# Shaping a nanobody against a DUF1798 protein

The surface this nanobody covers is mostly helix, with some loop alongside, and mixes charged and polar side chains with aromatic rings. It belongs to a DUF1798 family protein from Bacillaceae.

Target sequence: MTEDEQKKLHLQTNKLKELNNEAYGYFKLYSEGEKAADFIETVKPFADQVKEELDEWKPLALEWIKWKKPPYLHPEQIDQMAENFEILSVTCFQKDTKRKKLTERYKSIEYTLSLILQP

Starting nanobody: EVQLLESGGGLVQPGGSLRLSCAASGRTDDIMVLAWFRQAPGKERELVSEINILGFIYYADSVKGRFTISRDNSKNTLYLQMNSLKPEDTAVYYCNALTYPDSEITDYWGQGTLVTVSS

Predicted starting complex, target first:
Amino acid sequence: MTEDEQKKLHLQTNKLKELNNEAYGYFKLYSEGEKAADFIETVKPFADQVKEELDEWKPLALEWIKWKKPPYLHPEQIDQMAENFEILSVTCFQKDTKRKKLTERYKSIEYTLSLILQP
Amino acid sequence: EVQLLESGGGLVQPGGSLRLSCAASGRTDDIMVLAWFRQAPGKERELVSEINILGFIYYADSVKGRFTISRDNSKNTLYLQMNSLKPEDTAVYYCNALTYPDSEITDYWGQGTLVTVSS
């Protein structure tokens, strides 16, 4: 894996961490607020952004796993984390989302991304 | 800190079953992943199975359909039900916990429990 590819992966992974934090912020905003998020203007654009970033990130993340062979990160976890993040990107706007489950999704995503960012 | 204590290893005939247990104590609410690893004599340690905070389960191909990982959160205990045991399953089995308390990944290991599958 080239140095340029590693730098790109690091940037993409940090962008995903930013999106994860943004999703948690949306949960705090909409779970206790009285206003519903507009699907077309708010929910869909965010969910699409998360999906696009994940799709761009996955190939390099999988290549990194093959190259680095980390003992605690498997290719299946990449797909699981991506699916988890796509779910989070929508449910973070829903008023009836259970706080415990959403927090567990957020933490699991953060943990997976941190495995890639560790030296 | 997390402390891990394995039990349930022993001598068993091919085709037999064993149930391994791993009791976790200490700061267990920081645990993101619990896993079983094994190391046969003269071999490198290999991942057998893991379960994460969201309940995602991974099995190594060599144990799929024969081994079942589970956890009991009320007892902070990880289990490995091993069925249809083969001589190649002979190894020291280790419990492993990964934690992520302050944006740093830290792992903890138990002392191991010996499983011998022999005629």

Every structure here is computed rather than measured, as is every verdict on whether a replacement helps binding. Residues are numbered sequentially along each chain, not by an antibody scheme. The starting design, which has no reliable pose on the target, is the first running best.

## Trial 1: M32Y and Y100W

With M32Y in CDR1 and Y100W in CDR3, the design ranks lower than the running best. Both replacements add aromatic bulk, but neither design docks convincingly, so contacts cannot explain the drop.

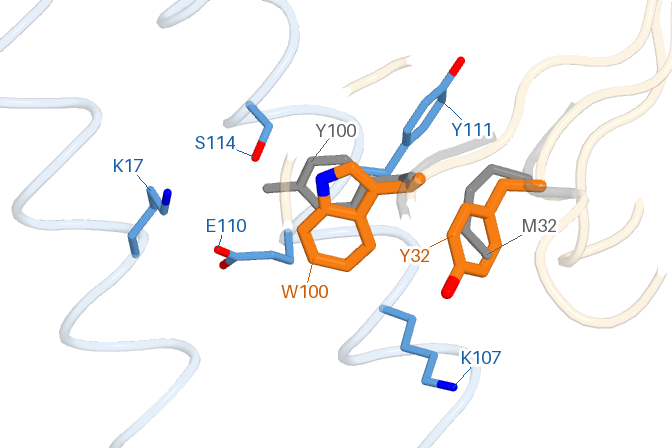
Y100W and M32Y near target K107, E110 and Y111, with old side chains gray, new ones orange and target residues blue. These views use one predicted model apiece and draw its polar contacts as dashes; the discussion ignores those that don't recur across predictions.

## Trial 2: L54R and T106Y

Pairing L54R in CDR2 with T106Y in CDR3 ranks lower. One adds a positive charge and the other a ring, and the binder's placement stays uncertain.

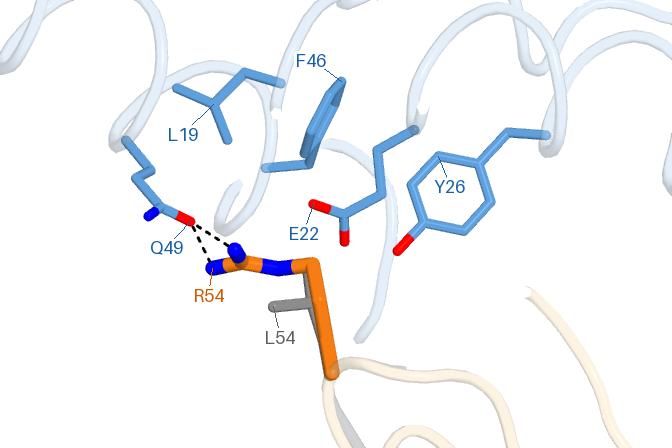
L54R near target E22, Y26 and F46, with the old binder laid onto the new pose.

## Trial 3: M32T and Y58D

M32T and Y58D together lower the ranking. They shorten a CDR1 side chain and trade a CDR2 ring for an acid, with no dependable pose to interpret.

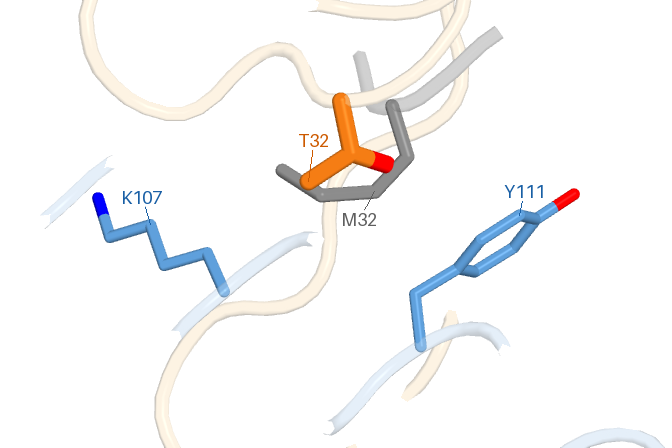
M32T beside target K107 and Y111.

## Trial 4: L54N and Y58H

The variant carrying L54N and Y58H ranks lower. CDR2 becomes more polar at both positions, and the binder remains unsettled.

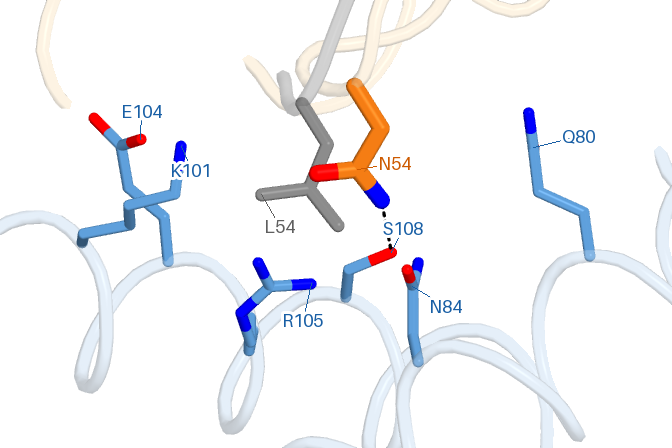
L54N near target N84, E104, R105 and S108.

## Trial 5: M32Q and L98F

Combining M32Q with L98F ranks lower. An amide in CDR1 and a ring in CDR3 yield no trustworthy interface, so neither can be singled out.

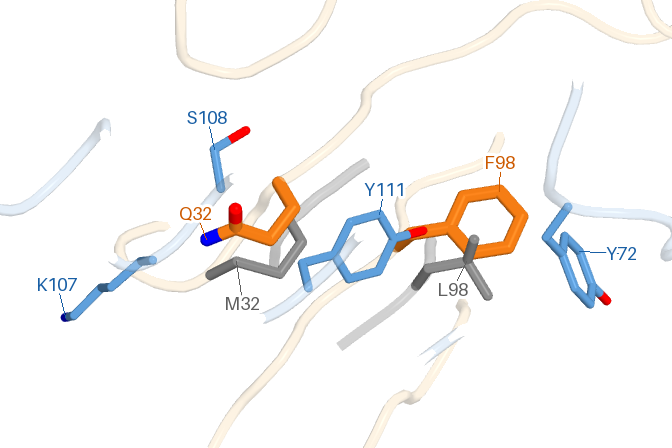
M32Q and L98F with target Y72, K107 and Y111.

## Trial 6: E50I and S103D

E50I with S103D leaves the ranking about level. CDR2 loses an acid and CDR3 gains one, but without a firm pose this says little about either position. The starting design remains the running best.

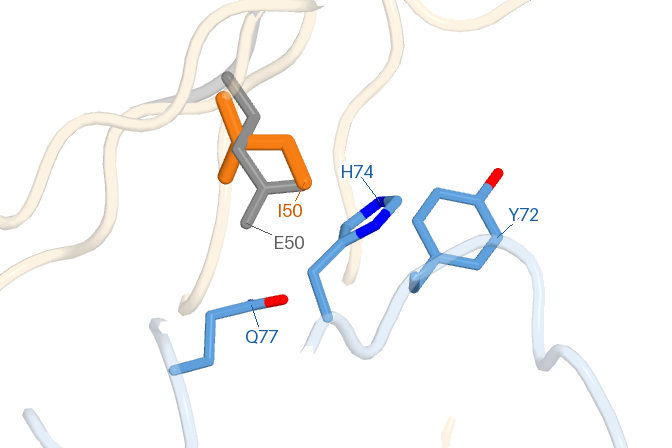
E50I near target Y72, H74 and Q77.

## Trial 7: N96Y and I105S

Two CDR3 replacements, N96Y and I105S, rank lower. An amide becomes a ring and a hydrophobic side chain becomes small and polar, with docking still unresolved.

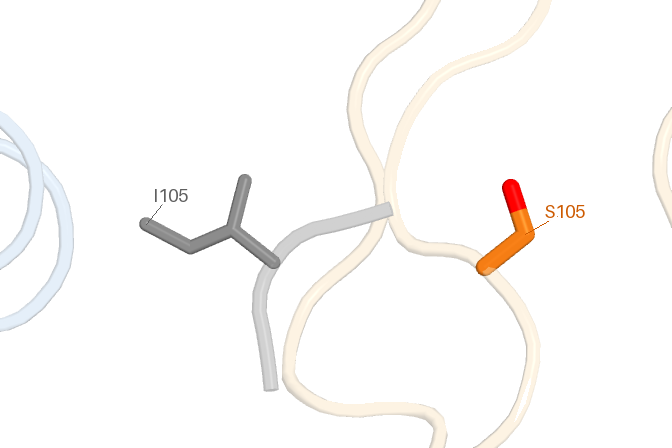
I105S with the old binder laid onto the new pose and no target residue close enough to draw.

## Trial 8: L54D and Y58K

L54D plus Y58K ranks lower. Opposite charges replace two uncharged CDR2 side chains, and there are no reliable contacts to say why that hurts.

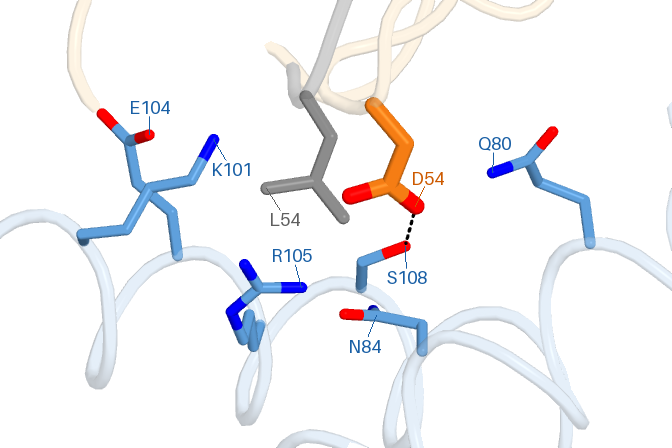
L54D near target N84, E104 and R105.

## Trial 9: Y100L

On its own, Y100L ranks higher and becomes the running best. The binder now has a credible pose, with its L100 resting against target E110 and Y111. Leucine may fit between the glutamate's carbon chain and the tyrosine ring more easily than a large aromatic does. That would agree with the tryptophan result in trial 1, though a second replacement clouds that comparison.

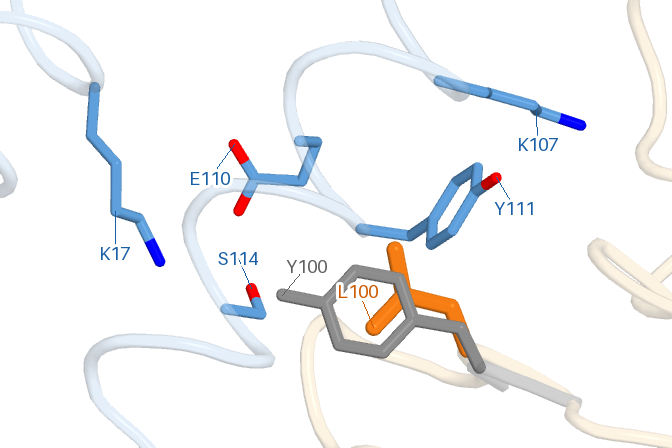
Y100L beside target K107, E110 and Y111.

## Trial 10: L54R

Added to the new running best, L54R ranks far lower. The binder's L54 lies against target N84, E104 and S108, and with arginine there the pose becomes uncertain again. Nearby target R105 could repel the new charge, at least in this background.

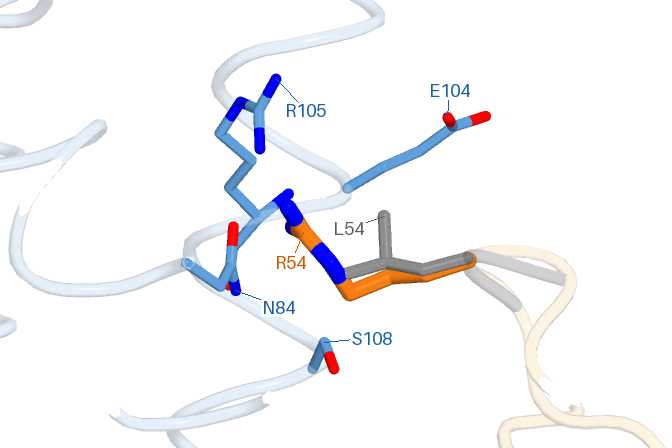
L54R near target N84, E104, R105 and S108, with the variant laid onto the earlier design's pose.

## Trial 11: L54R and D107L

L54R together with D107L in CDR3 ranks far higher, and both are carried forward. The binder's D107 hydrogen-bonds to target Y72, whereas L107 packs against it. Binder R54 leans on target R105 and S108, despite sharing a charge with R105. Binder L47 also picks up target P71 and binder I53 reaches target K107, while binder F56 leaves target Q80.

Only D107L separates this design from trial 10, so it accounts for the turnaround. Plausibly the Y72 ring prefers a hydrophobic neighbour to an acid that must shed water to meet it. D107L is not tested alone, so whether R54 helps or is merely tolerated remains open.

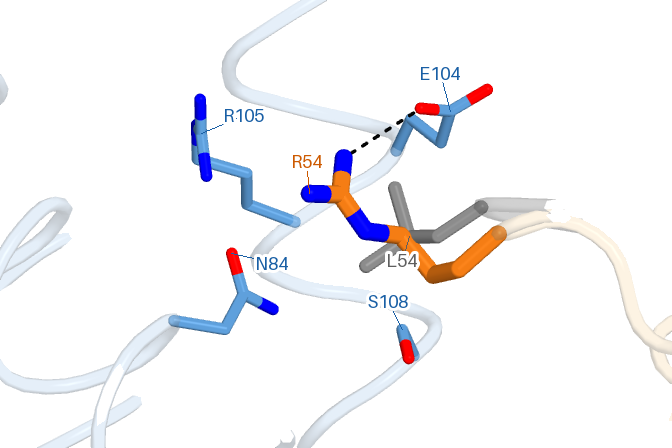
L54R among target N84, E104, R105 and S108.

## Trial 12: I53F and F56I

With I53F and F56I in CDR2, the design ranks far lower. The binder's I53 touches target E104, K107 and S108, but F53 keeps only S108. Binder F56 covers target H74, E76 and Q77, while I56 just grazes Q80. The hydrogen bond from binder N52 to target Y111 goes too, as does the packing of binder R54. Both side chains stay hydrophobic, which suggests that shape matters here.

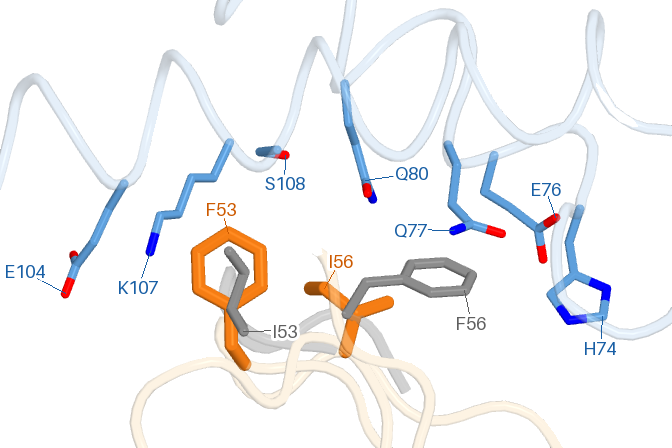
I53F and F56I with target H74, E76, Q77, K107 and S108.

## Trial 13: T99E

The CDR3 replacement T99E ranks lower. Neither side chain holds a lasting contact with the target. Elsewhere, target K107 gains a salt bridge to binder D30 and loses binder I53, which does not clearly explain the decline.

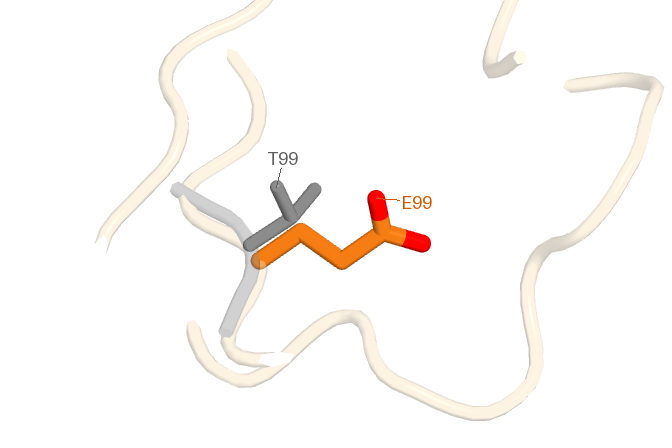
T99E, with no target residue close enough to draw.

## Trial 14: P101I and T106Y

P101I and T106Y, both in CDR3, rank higher and join the running best. Neither position touches the target consistently, before or after. Their neighbours do gain: binder L100 reaches target K107, and the backbone of binder S103 hydrogen-bonds to target S114. In CDR2, E50 settles against target Y72, while I53 loses target K107.

The pair may let CDR3 adopt a better-fitting shape, but the credit cannot be divided between them.

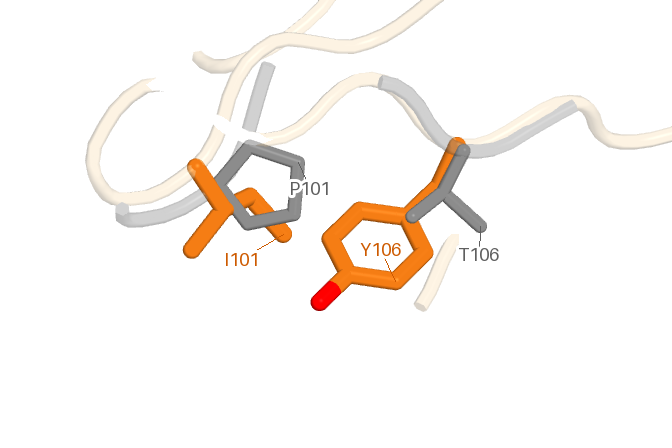
P101I and T106Y, with no target residue within drawing range.

## Trial 15: F56Y and L98P

F56Y combined with L98P ranks far lower. Binder Y56 hydrogen-bonds to target E76 and reaches Q80, but gives up H74. Binder P98 keeps leucine's contact with target Y72 and adds Y111. The wider losses may matter more: binder V33 and E50 come away from target Y72, and binder L47 from P71. Proline could be distorting CDR3, although the tyrosine may share the blame.

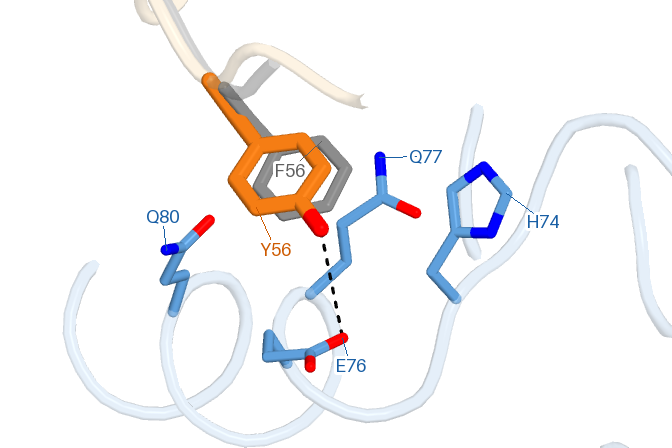
F56Y beside target H74, E76, Q77 and Q80.

## Trial 16: M32V and Y58L

M32V and Y58L bring the ranking down. The binder's M32 spans target K107 and Y111, while the shorter valine reaches only Y111. Binder L58 keeps tyrosine's contact with target H74 and adds Q77, but binder F56 loses H74. Extra packing by binder N52 and I53 apparently fails to compensate.

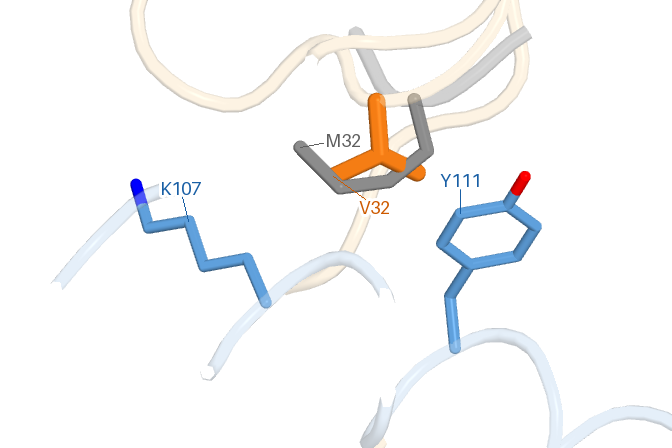
M32V beside target K107 and Y111.

## Trial 17: N52H and R54E

The CDR2 pair N52H and R54E ranks lower. Locally it looks attractive. Binder H52 keeps asparagine's hydrogen bond to target Y111 and adds one to Q77, while binder E54 ends the like-charge pairing with target R105 and also bonds to Y111. However, binder L100 loses target K107, and binder S103 loses its backbone bond to S114. Gains in one loop may be costing the other its fit.

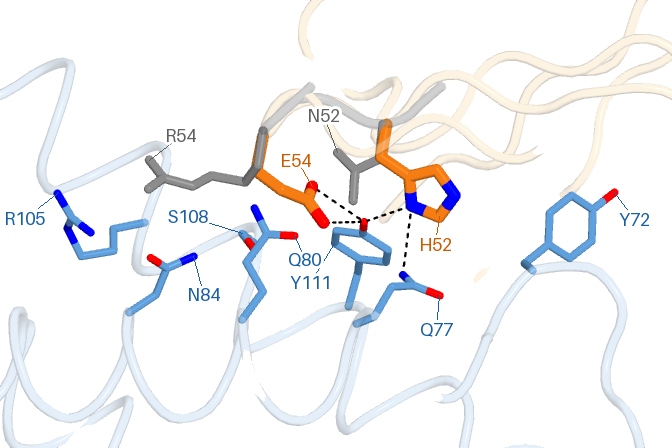
R54E and N52H with target Q77, R105, S108 and Y111.

## Trial 18: E50S and N96L

With E50S and N96L, the design ranks far lower. In the running best, binder E50 and N96 both press on target Y72, hydrogen-bonding to target H74 and Y72 respectively. The variant docks differently, with S50 only brushing target L29, and L96 brushing L29 and E32. The original polar pair probably helps fix the binder's orientation.

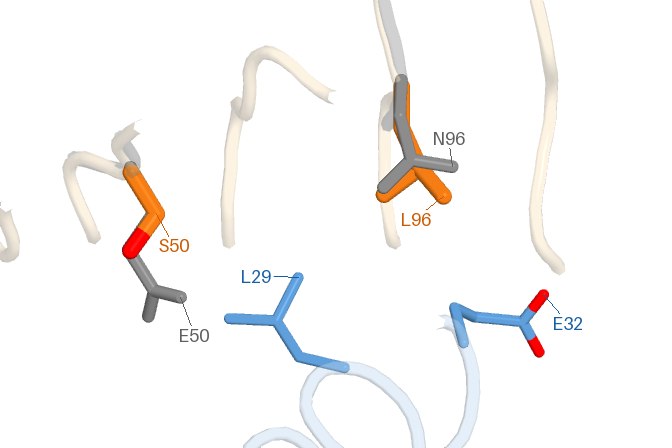
E50S and N96L near target L29 and E32, with the old binder laid onto the new pose.

## Trial 19: A35Q

A35Q, at the end of CDR1, ranks far lower. The binder's alanine makes only glancing contact with target Y72, and with glutamine no reliable pose remains. The small side chain probably leaves room for the ring.

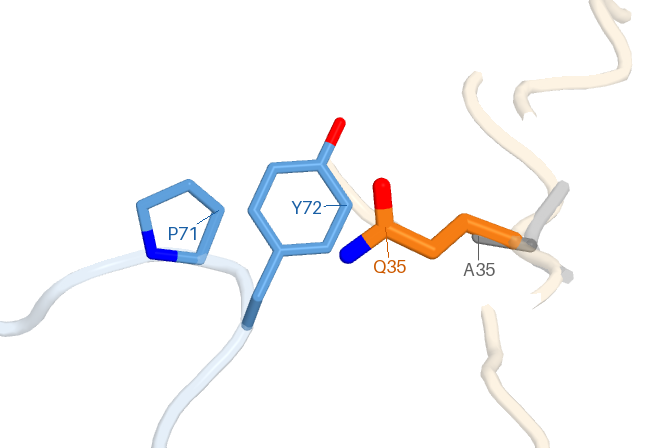
A35Q near target P71 and Y72, with the variant laid onto the earlier design's pose.

## What this target wants from a binder

The overall best is the design from trial 14, carrying L54R, Y100L, P101I, T106Y and D107L. It ranks far higher than the start, and its predicted interface is well defined.

Final nanobody: EVQLLESGGGLVQPGGSLRLSCAASGRTDDIMVLAWFRQAPGKERELVSEINIRGFIYYADSVKGRFTISRDNSKNTLYLQMNSLKPEDTAVYYCNALTLIDSEIYLYWGQGTLVTVSS

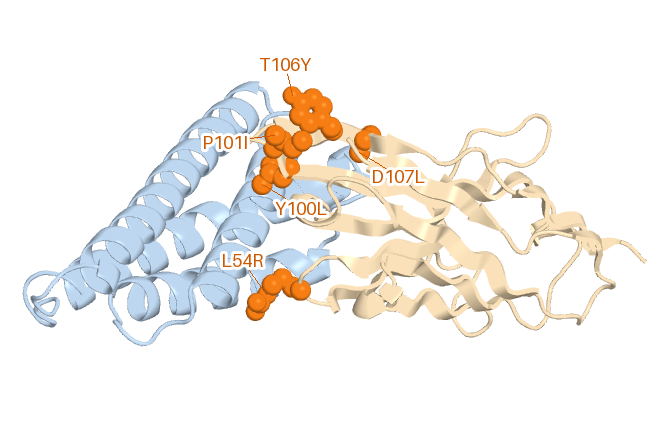
The final complex, with the target pale blue, the binder pale orange and side chains that differ from the start as orange spheres.

The predictions favor a binder built around two target tyrosines. Y72 is surrounded by the binder's hydrophobic V33, F37, L98 and L107, with small A35 leaving space and L47 covering neighbouring target P71. Binder E50 and N96 supply hydrogen bonds to target H74 and Y72. The second tyrosine, Y111, takes packing from binder M32, V33 and L100, plus a hydrogen bond from N52. The clearest evidence supports leucine at binder position 100 and, alongside R54, at 107.

At the edges, the models favor keeping the binder's aromatic F56 and Y58 against target H74, and its branched I53 against target S108. Binder S103 hydrogen-bonds to target E110, S114 and Q118, while binder I105 covers S114 and L115. Much of the evidence here comes from paired replacements, so individual preferences are less certain.

The predictions argue against bulk at binder position 35, an acid at 99, arginine at 54 without L107, and giving up E50 and N96 together. They also discourage chasing a new hydrogen bond or salt bridge at the expense of existing packing, since several variants gain one and still rank lower.